The target is a sensor histidine kinase from Flavobacteriales, possibly just one domain of it.

Target sequence: GAETQINPHFIFNSLNNIYSLVYQKSENALPAIEELSRLLRYSTKDLGEERIALEKEIGYIESLMALEKLRIKNPELLVMEKKILHPNLSISPMIIVPFVENAFKHGDFRNKGFDMRISDEDKVLHFYLLNSKKEKMKDPVSGIGIDNVRKRLEILYPQKYTLNIKDSEKEFVVDLKINLRDENH

Starting binder: MRVRIRRITREEAEERIERGDIQRSAEAERGRRVVRLFHLRDDDGEISPLIMMDDGPDEPPEVFEVSDDD

Folding the sequences together gives this model.
Amino acid sequence: GAETQINPHFIFNSLNNIYSLVYQKSENALPAIEELSRLLRYSTKDLGEERIALEKEIGYIESLMALEKLRIKNPELLVMEKKILHPNLSISPMIIVPFVENAFKHGDFRNKGFDMRISDEDKVLHFYLLNSKKEKMKDPVSGIGIDNVRKRLEILYPQKYTLNIKDSEKEFVVDLKINLRDENH
Amino acid sequence: MRVRIRRITREEAEERIERGDIQRSAEAERGRRVVRLFHLRDDDGEISPLIMMDDGPDEPPEVFEVSDDD
């Protein structure tokens, strides 16, 4: 069958949370399962494609957000704004998702959160993510690292992207722009 | 640590459930959709999640297996 790699901590944490929701007969159980279903379909189908519609990459991010919000104490700290005018633009999968997964893994969501903005004005994808940092990381392993995404951007979108990363003491900021004008799905 | 997600058939899933050691399971339903979640202990003693999504008799179920990718 189709085999893919995804952040193991997120999947297992999401499954454990869903078990709890089912035992509690929570109204959130079935919505959570629907979001998990979207993640599983992306992982086993869309991730194997060379290109996918922009709306699919964003839909995966929205499912990650929805599941994470069910797990944390202050879900309102996870802010996402989107303005998508061209949902059928073609994009390589896992171009923006790894930045979101990195933020969930390393962000401080106890009293701080993150602010994500995604737009595609003039067919230029603009992805902005600011998250508060935890103290020093202990686990160096991740599914797809930021360095891998940087390499893929250079291979897949040479001269069509800018990526600025600001790594300060308290905050991590990603500002990515990709020109998708000639990419239709 | 990496995780592999595979689509498997209903028949494969049923065989694993029958021979496996079920550590945990849960089921939820809404209309025609039934979702079953299993934590199965395999021969190595590892816990492998299995997710079955059944949308009724008119469509084959989607079954996903999650395992470590060594």
């Amino acid at each position: 069958g189709a085999e893919t790699q995804i952040n193991p901590h997120f999947i297992f944490n999401s499954l454990n949370n869903i078990y709890s929701l089912v035992y509690q007969k929570s109204e959130n159980a079935l919505p959570a399962i629907e979001e998990l279903s979207r993640l599983l379909r992306y992982s086993t189908k869309d991730l194997g494609e060379e290109r996918i519609a922009l709306e699919k990459e964003i839909g995966y991010i929205e499912s990650l957000m929805a599941l994470e919000k069910l797990r944390i104490k202050n879900p309102e700290l996870l802010v996402m704004e989107k303005k998508i005018l061209h949902p059928n633009l073609s994009i390589s999968p896992m171009i923006i998702v790894p930045f979101v997964e990195n933020a969930f893994k390393h962000g401080d969501f106890r009293n701080k959160g993150f602010d994500m903005r995604i737009s595609d004005e003039d067919k230029v994808l603009h992805f902005y993510l600011l998250n508060s940092k935890k103290e020093k990381m202990k686990d160096p392993v991740s599914g797809i690292g930021i360095d891998n995404v940087r390499k893929r951007l250079e291979i897949l979108y040479p001269q069509k992207y800018t990526l600025n990363i600001k790594d300060s003491e308290k905050e991590f900021v990603v500002d990515l722009k990709i020109n998708l004008r000639d990419e239709n799905h | 640590m990496r995780v592999r997600i595979r689509r498997i058939t209903r028949e494969e899933a049923e065989e694993r459930i029958e021979r496996g050691d079920i550590q945990r399971s849960a089921e939820a339903e809404r209309g025609r959709r039934v979702v079953r979640l299993f934590h199965l202990r395999d021969d190595d003693g590892e816990i492998s999640p299995l997710i079955m999504m059944d949308d009724g008799p008119d469509e084959p179920p989607e079954v996903f297996e999650v395992s470590d990718d060594d």

All structures and binding outcomes here are in silico predictions, not measurements.

The first variant was R2H+I5E. Binder R2 lay against target Q5, and binder I5 against target I6, L40, S43 and T44. With both mutations, predicted binding went down, and the model could not place the binder reliably. Putting a charge against a largely nonpolar patch was probably costly, though R2H may have contributed.

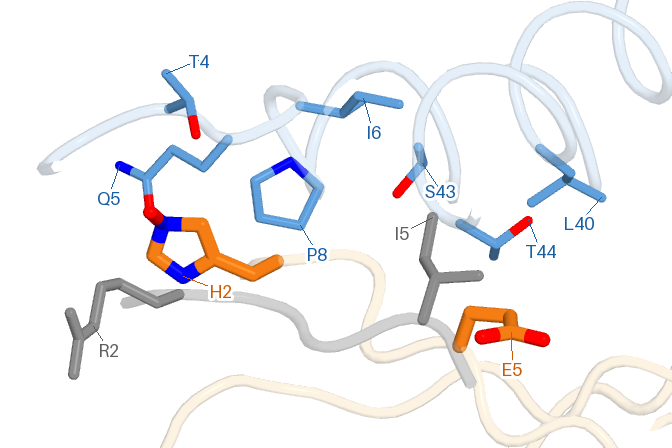
R2H+I5E near target Q5, I6, L40, S43 and T44, with old side chains in gray, new ones in orange and target residues in blue. These views use one predicted model apiece and draw its polar contacts as dashes; some don't hold up in repeat predictions, and the text doesn't count them.

V3L enlarged a binder residue that rested on target P8 and F12. The starting design, still the running best, was roughly matched in predicted binding. Leucine reached the same two residues, so its extra carbon apparently added little.

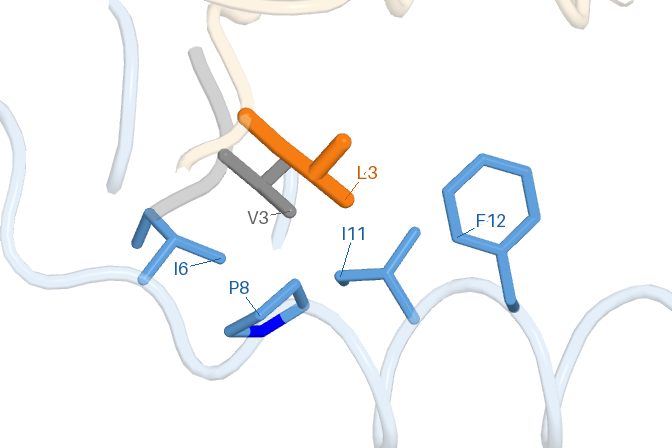
V3L with target I6, P8, I11 and F12.

V3I+R7T changed that same valine along with binder R7, which touched and hydrogen-bonded to target T44. In the model, the complex was stabilized, and this became the running best. I3 contacted target P8 and made a backbone hydrogen bond to target Q5, while T7 stayed against T44 without the hydrogen bond. Binder E62 and F64 also settled against target R41. Both new residues are β-branched and suit a strand, which may have helped, but neither can be credited separately.

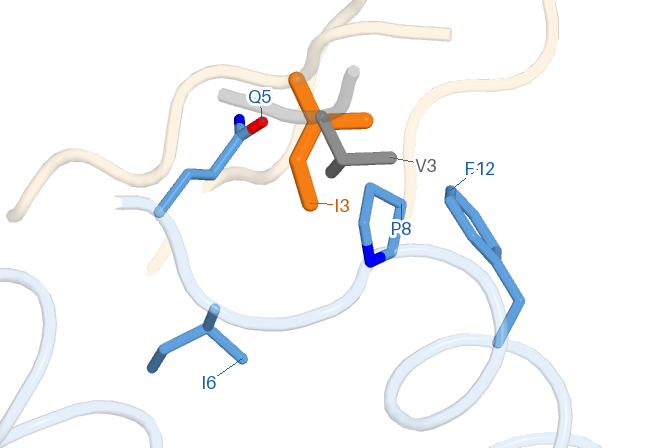
V3I with target Q5, I6, P8 and F12.

I3A trimmed the new isoleucine, with its contacts to target Q5 and P8. The predicted consequence was a loss in binding. Alanine still touched P8, but the backbone hydrogen bond to Q5 disappeared. A larger aliphatic side chain probably helps hold this end of the strand against the target.

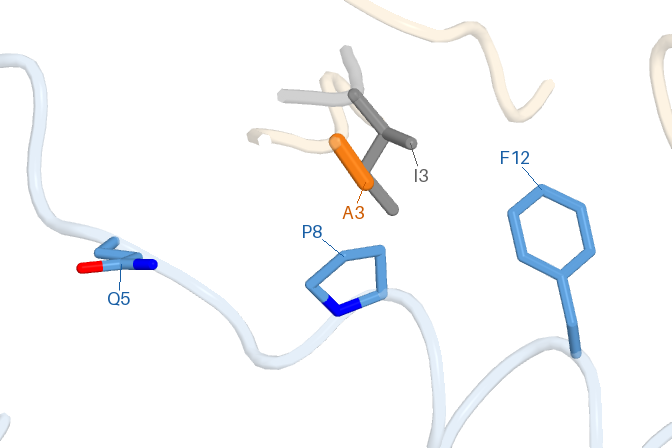
I3A with target Q5, P8 and F12.

V66I altered a residue in the binder's fifth strand that only grazed target F12. Predicted engagement intensified greatly, and the mutation was carried forward. Isoleucine lightly brushed target I11, F12, L15 and L40. Elsewhere, binder R24 hydrogen-bonded to target N16 and binder M53 met target I33. The added carbon plausibly filled space in a hydrophobic patch, although such light contacts hardly explain so large a gain.

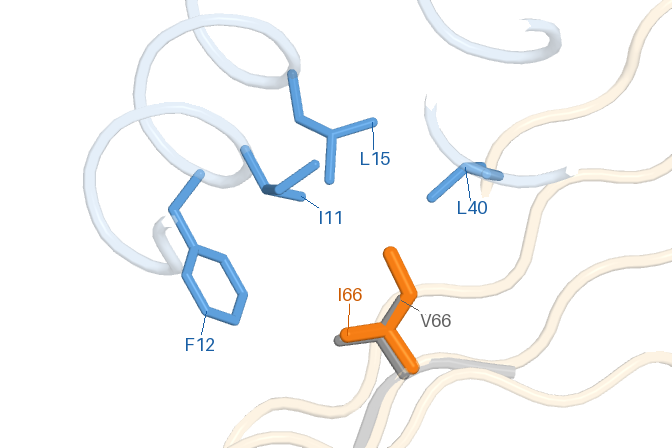
V66I with target I11, F12, L15 and L40.

P49N replaced a proline in the binder's fourth strand that sat against target F12 and L15. Predicted binding went up, making this the running best. Asparagine kept only L15, but binder I66 now pressed on target F12, I51 reached target L36, and F64 reached target S37. Binder L37 and H39 loosened their hold on target Y19. Removing proline may have let the sheet settle better, since asparagine made no new contact itself.

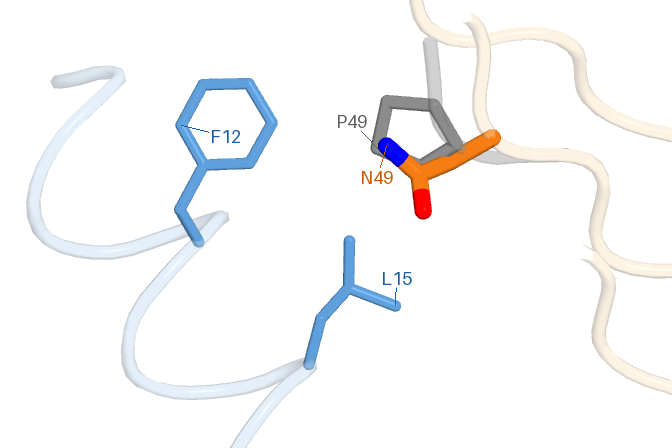
P49N with target F12 and L15.

S25T added a methyl group to a binder residue with a backbone hydrogen bond to target Y23. The variant about equaled the running best in predicted binding and was not kept. The bond persisted, as one might expect when the main chain does the work.

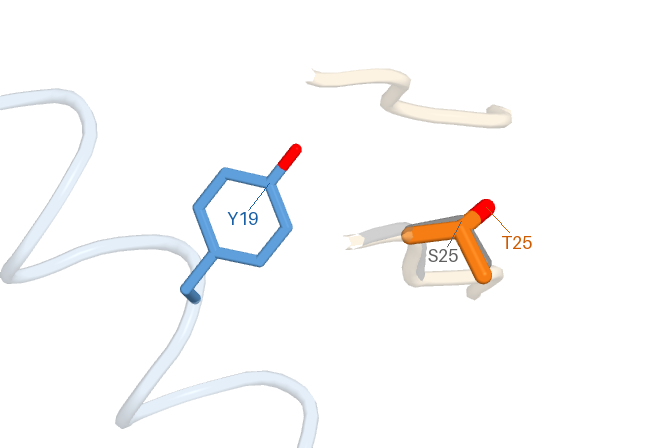
S25T with target Y19.

R30Y swapped out a binder arginine that leaned on target L30 and hydrogen-bonded to the backbone of target E27. The modeled complex was about as stable as before. Tyrosine kept L30 but lost the hydrogen bond, and binder A28 and V35 lost some nearby nonpolar contacts. The arginine's bond therefore seemed dispensable.

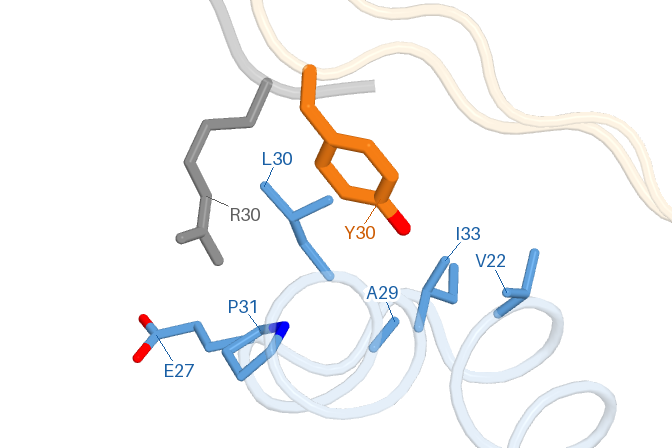
R30Y with target V22, E27, L30, P31 and I33.

R30Q put a shorter, neutral side chain in place of the same arginine, next to target E27 and L30. This made no real difference to predicted binding, and R30 stayed. Glutamine also retained L30 without bonding to E27, suggesting that reaching the leucine mattered more than carrying a charge.

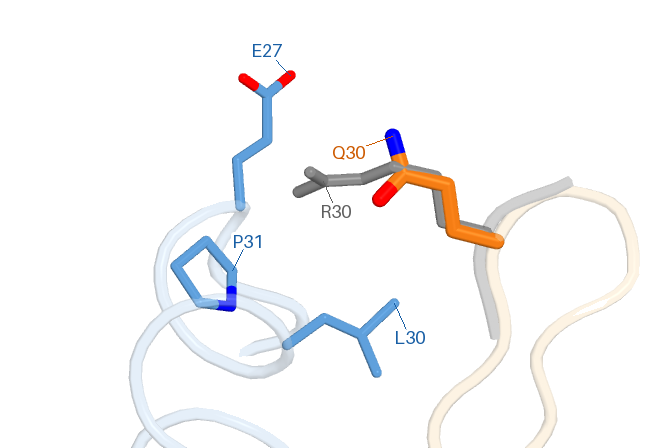
R30Q with target E27, L30 and P31.

R30S+H39V shortened that arginine further and replaced binder H39, which only skimmed target Y19. Predicted engagement faded sharply, and no dependable binding arrangement emerged. Serine may be too short to cover target L30, or valine may have disturbed the strand beside Y19. The tolerance for other residues at position 30 casts suspicion on H39V, but neither mutation was tested alone.

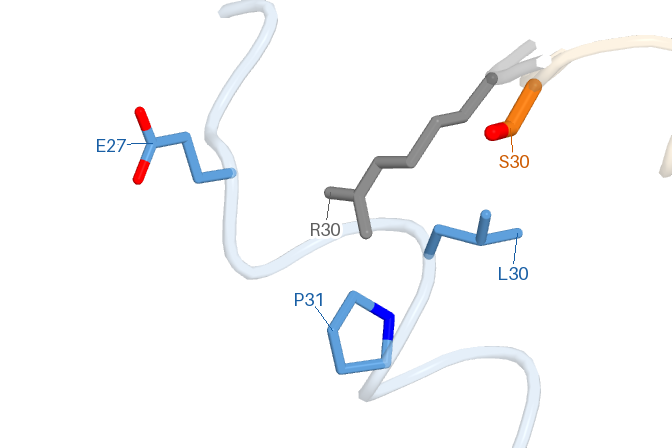
R30S with target E27, L30 and P31.

F38Y+F64M changed two binder aromatics. F38 made a backbone hydrogen bond to target Y19, while F64 spread across target S37, L40, R41 and T44. Predicted binding dropped. Y38 was left just brushing Y19, and M64 kept only L40. Binder I51 and M53 also lost target L15 and S37, respectively. A flexible methionine probably covered the helix less well than a flat ring, though the lost hydrogen bond could also have mattered.

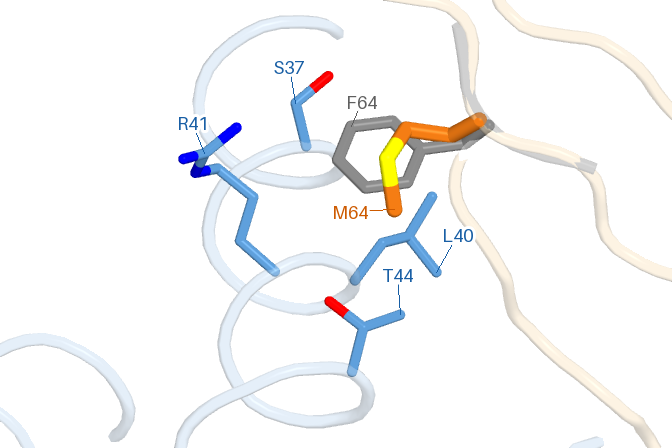
F64M with target S37, L40, R41 and T44.

R33K+F64V replaced the same phenylalanine together with binder R33, which formed a salt bridge with target E34. The running best remained by far the better predicted binder. Lysine found no stable partner, and valine reached only target L40 and T44. New salt bridges, from binder R30 to target E34 and binder D55 to target R41, did not make up the loss. The smaller side chain at 64, the shorter reach at 33, or both could have been responsible.

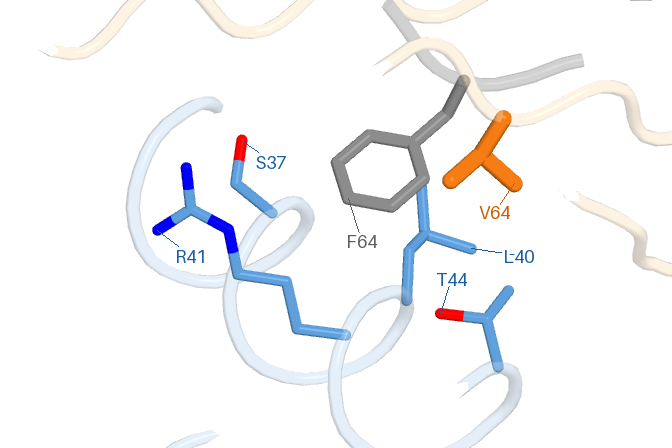
F64V with target S37, L40, R41 and T44.

I3P+I5N changed both isoleucines of the binder's first strand. I3 bonded to target Q5 through its backbone and touched target P8 and F12, while I5 rested on target L40, S43 and T44. The modeled complex was destabilized. Proline had no lasting target contact, asparagine kept only L40, and binder M1 slipped off P8. Proline lacks a backbone NH and fits strands poorly, and asparagine is a polar substitute for isoleucine, so either could have weakened this edge.

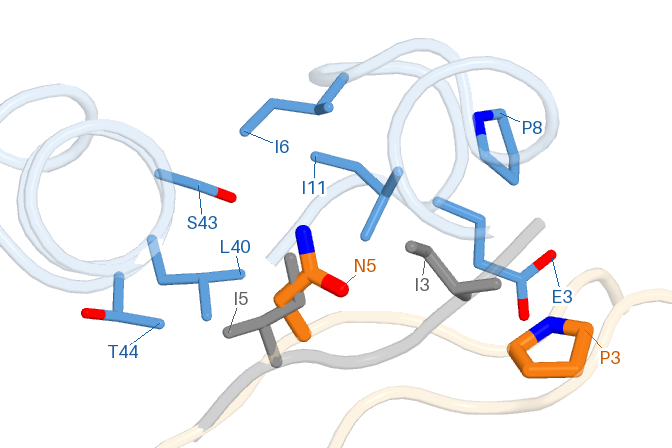
I3P+I5N with target I6, P8, I11, L40, S43 and T44.

E27L+F64Q paired a mutation at binder E27, in marginal contact with target V22, with another replacement of the ring covering target S37, L40, R41 and T44. The prediction was a loss in binding. L27 remained just as marginal. Q64 touched L40 and hydrogen-bonded to both the side chain and backbone of S37, but gave up R41 and T44. Those bonds probably could not replace the ring's broad coverage, though E27L may have had its own cost.

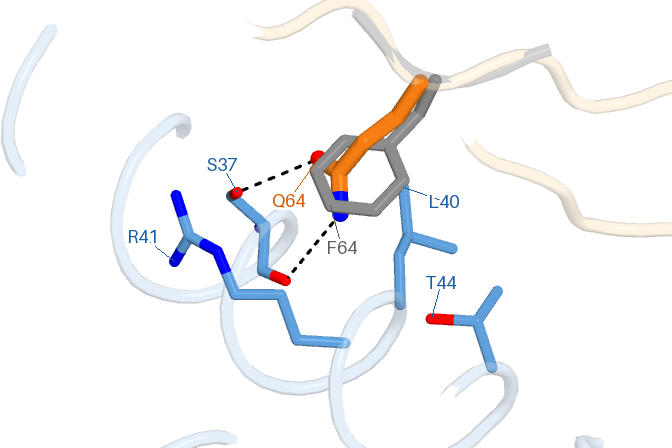
F64Q with target S37, L40, R41 and T44.

M53Q changed a binder methionine lying against target S37. Predicted engagement stayed about level, so the mutation was not kept. Glutamine hydrogen-bonded to S37 instead, apparently an even trade beside a small polar residue.

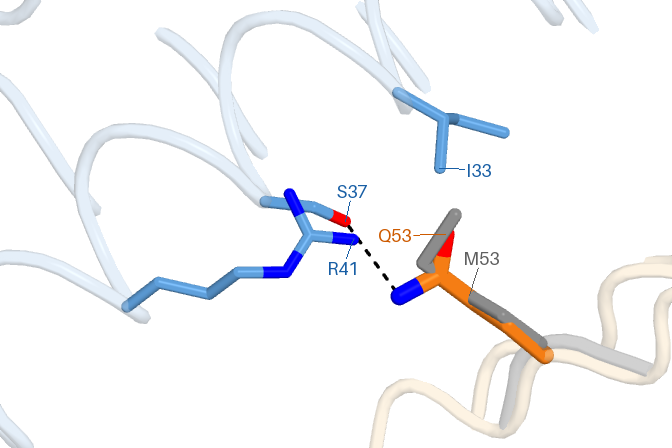
M53Q with target I33, S37 and R41.

The best design overall was the one reached with P49N. It carried V3I+R7T+P49N+V66I and was predicted to bind far better than the start, with a confidently modeled interface.

Final binder: MRIRIRTITREEAEERIERGDIQRSAEAERGRRVVRLFHLRDDDGEISNLIMMDDGPDEPPEVFEISDDD

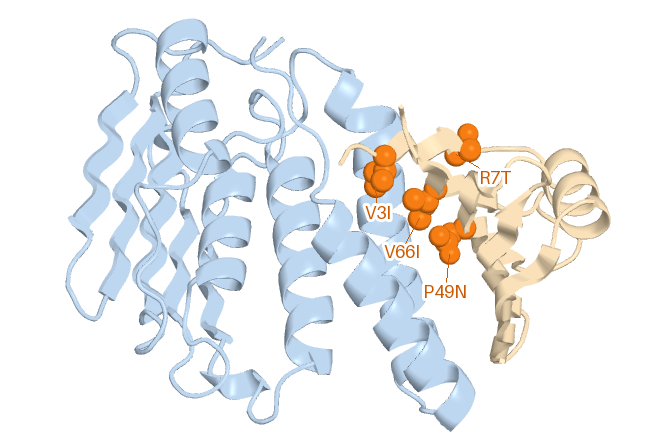
The final complex, with the target in pale blue, the binder in pale orange and side chains that differ from the start as orange spheres.

For this target, the predictions favor a sheet that lays nonpolar side chains across its helices. That means a sizeable aliphatic residue at binder position 3 for target P8 and F12, isoleucine at 5 for target L40, S43 and T44, and isoleucine at 66 for target F12 and L40, the source of the clearest single gain. They also favor asparagine over proline at 49, and phenylalanine at 64 across target S37, L40, R41 and T44. The support for I5 and F64 is less direct, since their replacements always came with a second mutation.

Around that core, the model placed binder A26, A28, V35, L37 and I51 on further hydrophobic target surface. Binder R24, S25 and F38 hydrogen-bonded to target N16, Y23 and Y19, respectively, while binder R33 and E62 formed salt bridges with target E34 and R41. Binder positions 25, 30 and 53 tolerated the single substitutions tried, with no predicted gain. The predictions argue against alanine at 3 and, more tentatively, against proline there, polar or charged residues at 5, losing the ring at 64, and combining R30S with H39V.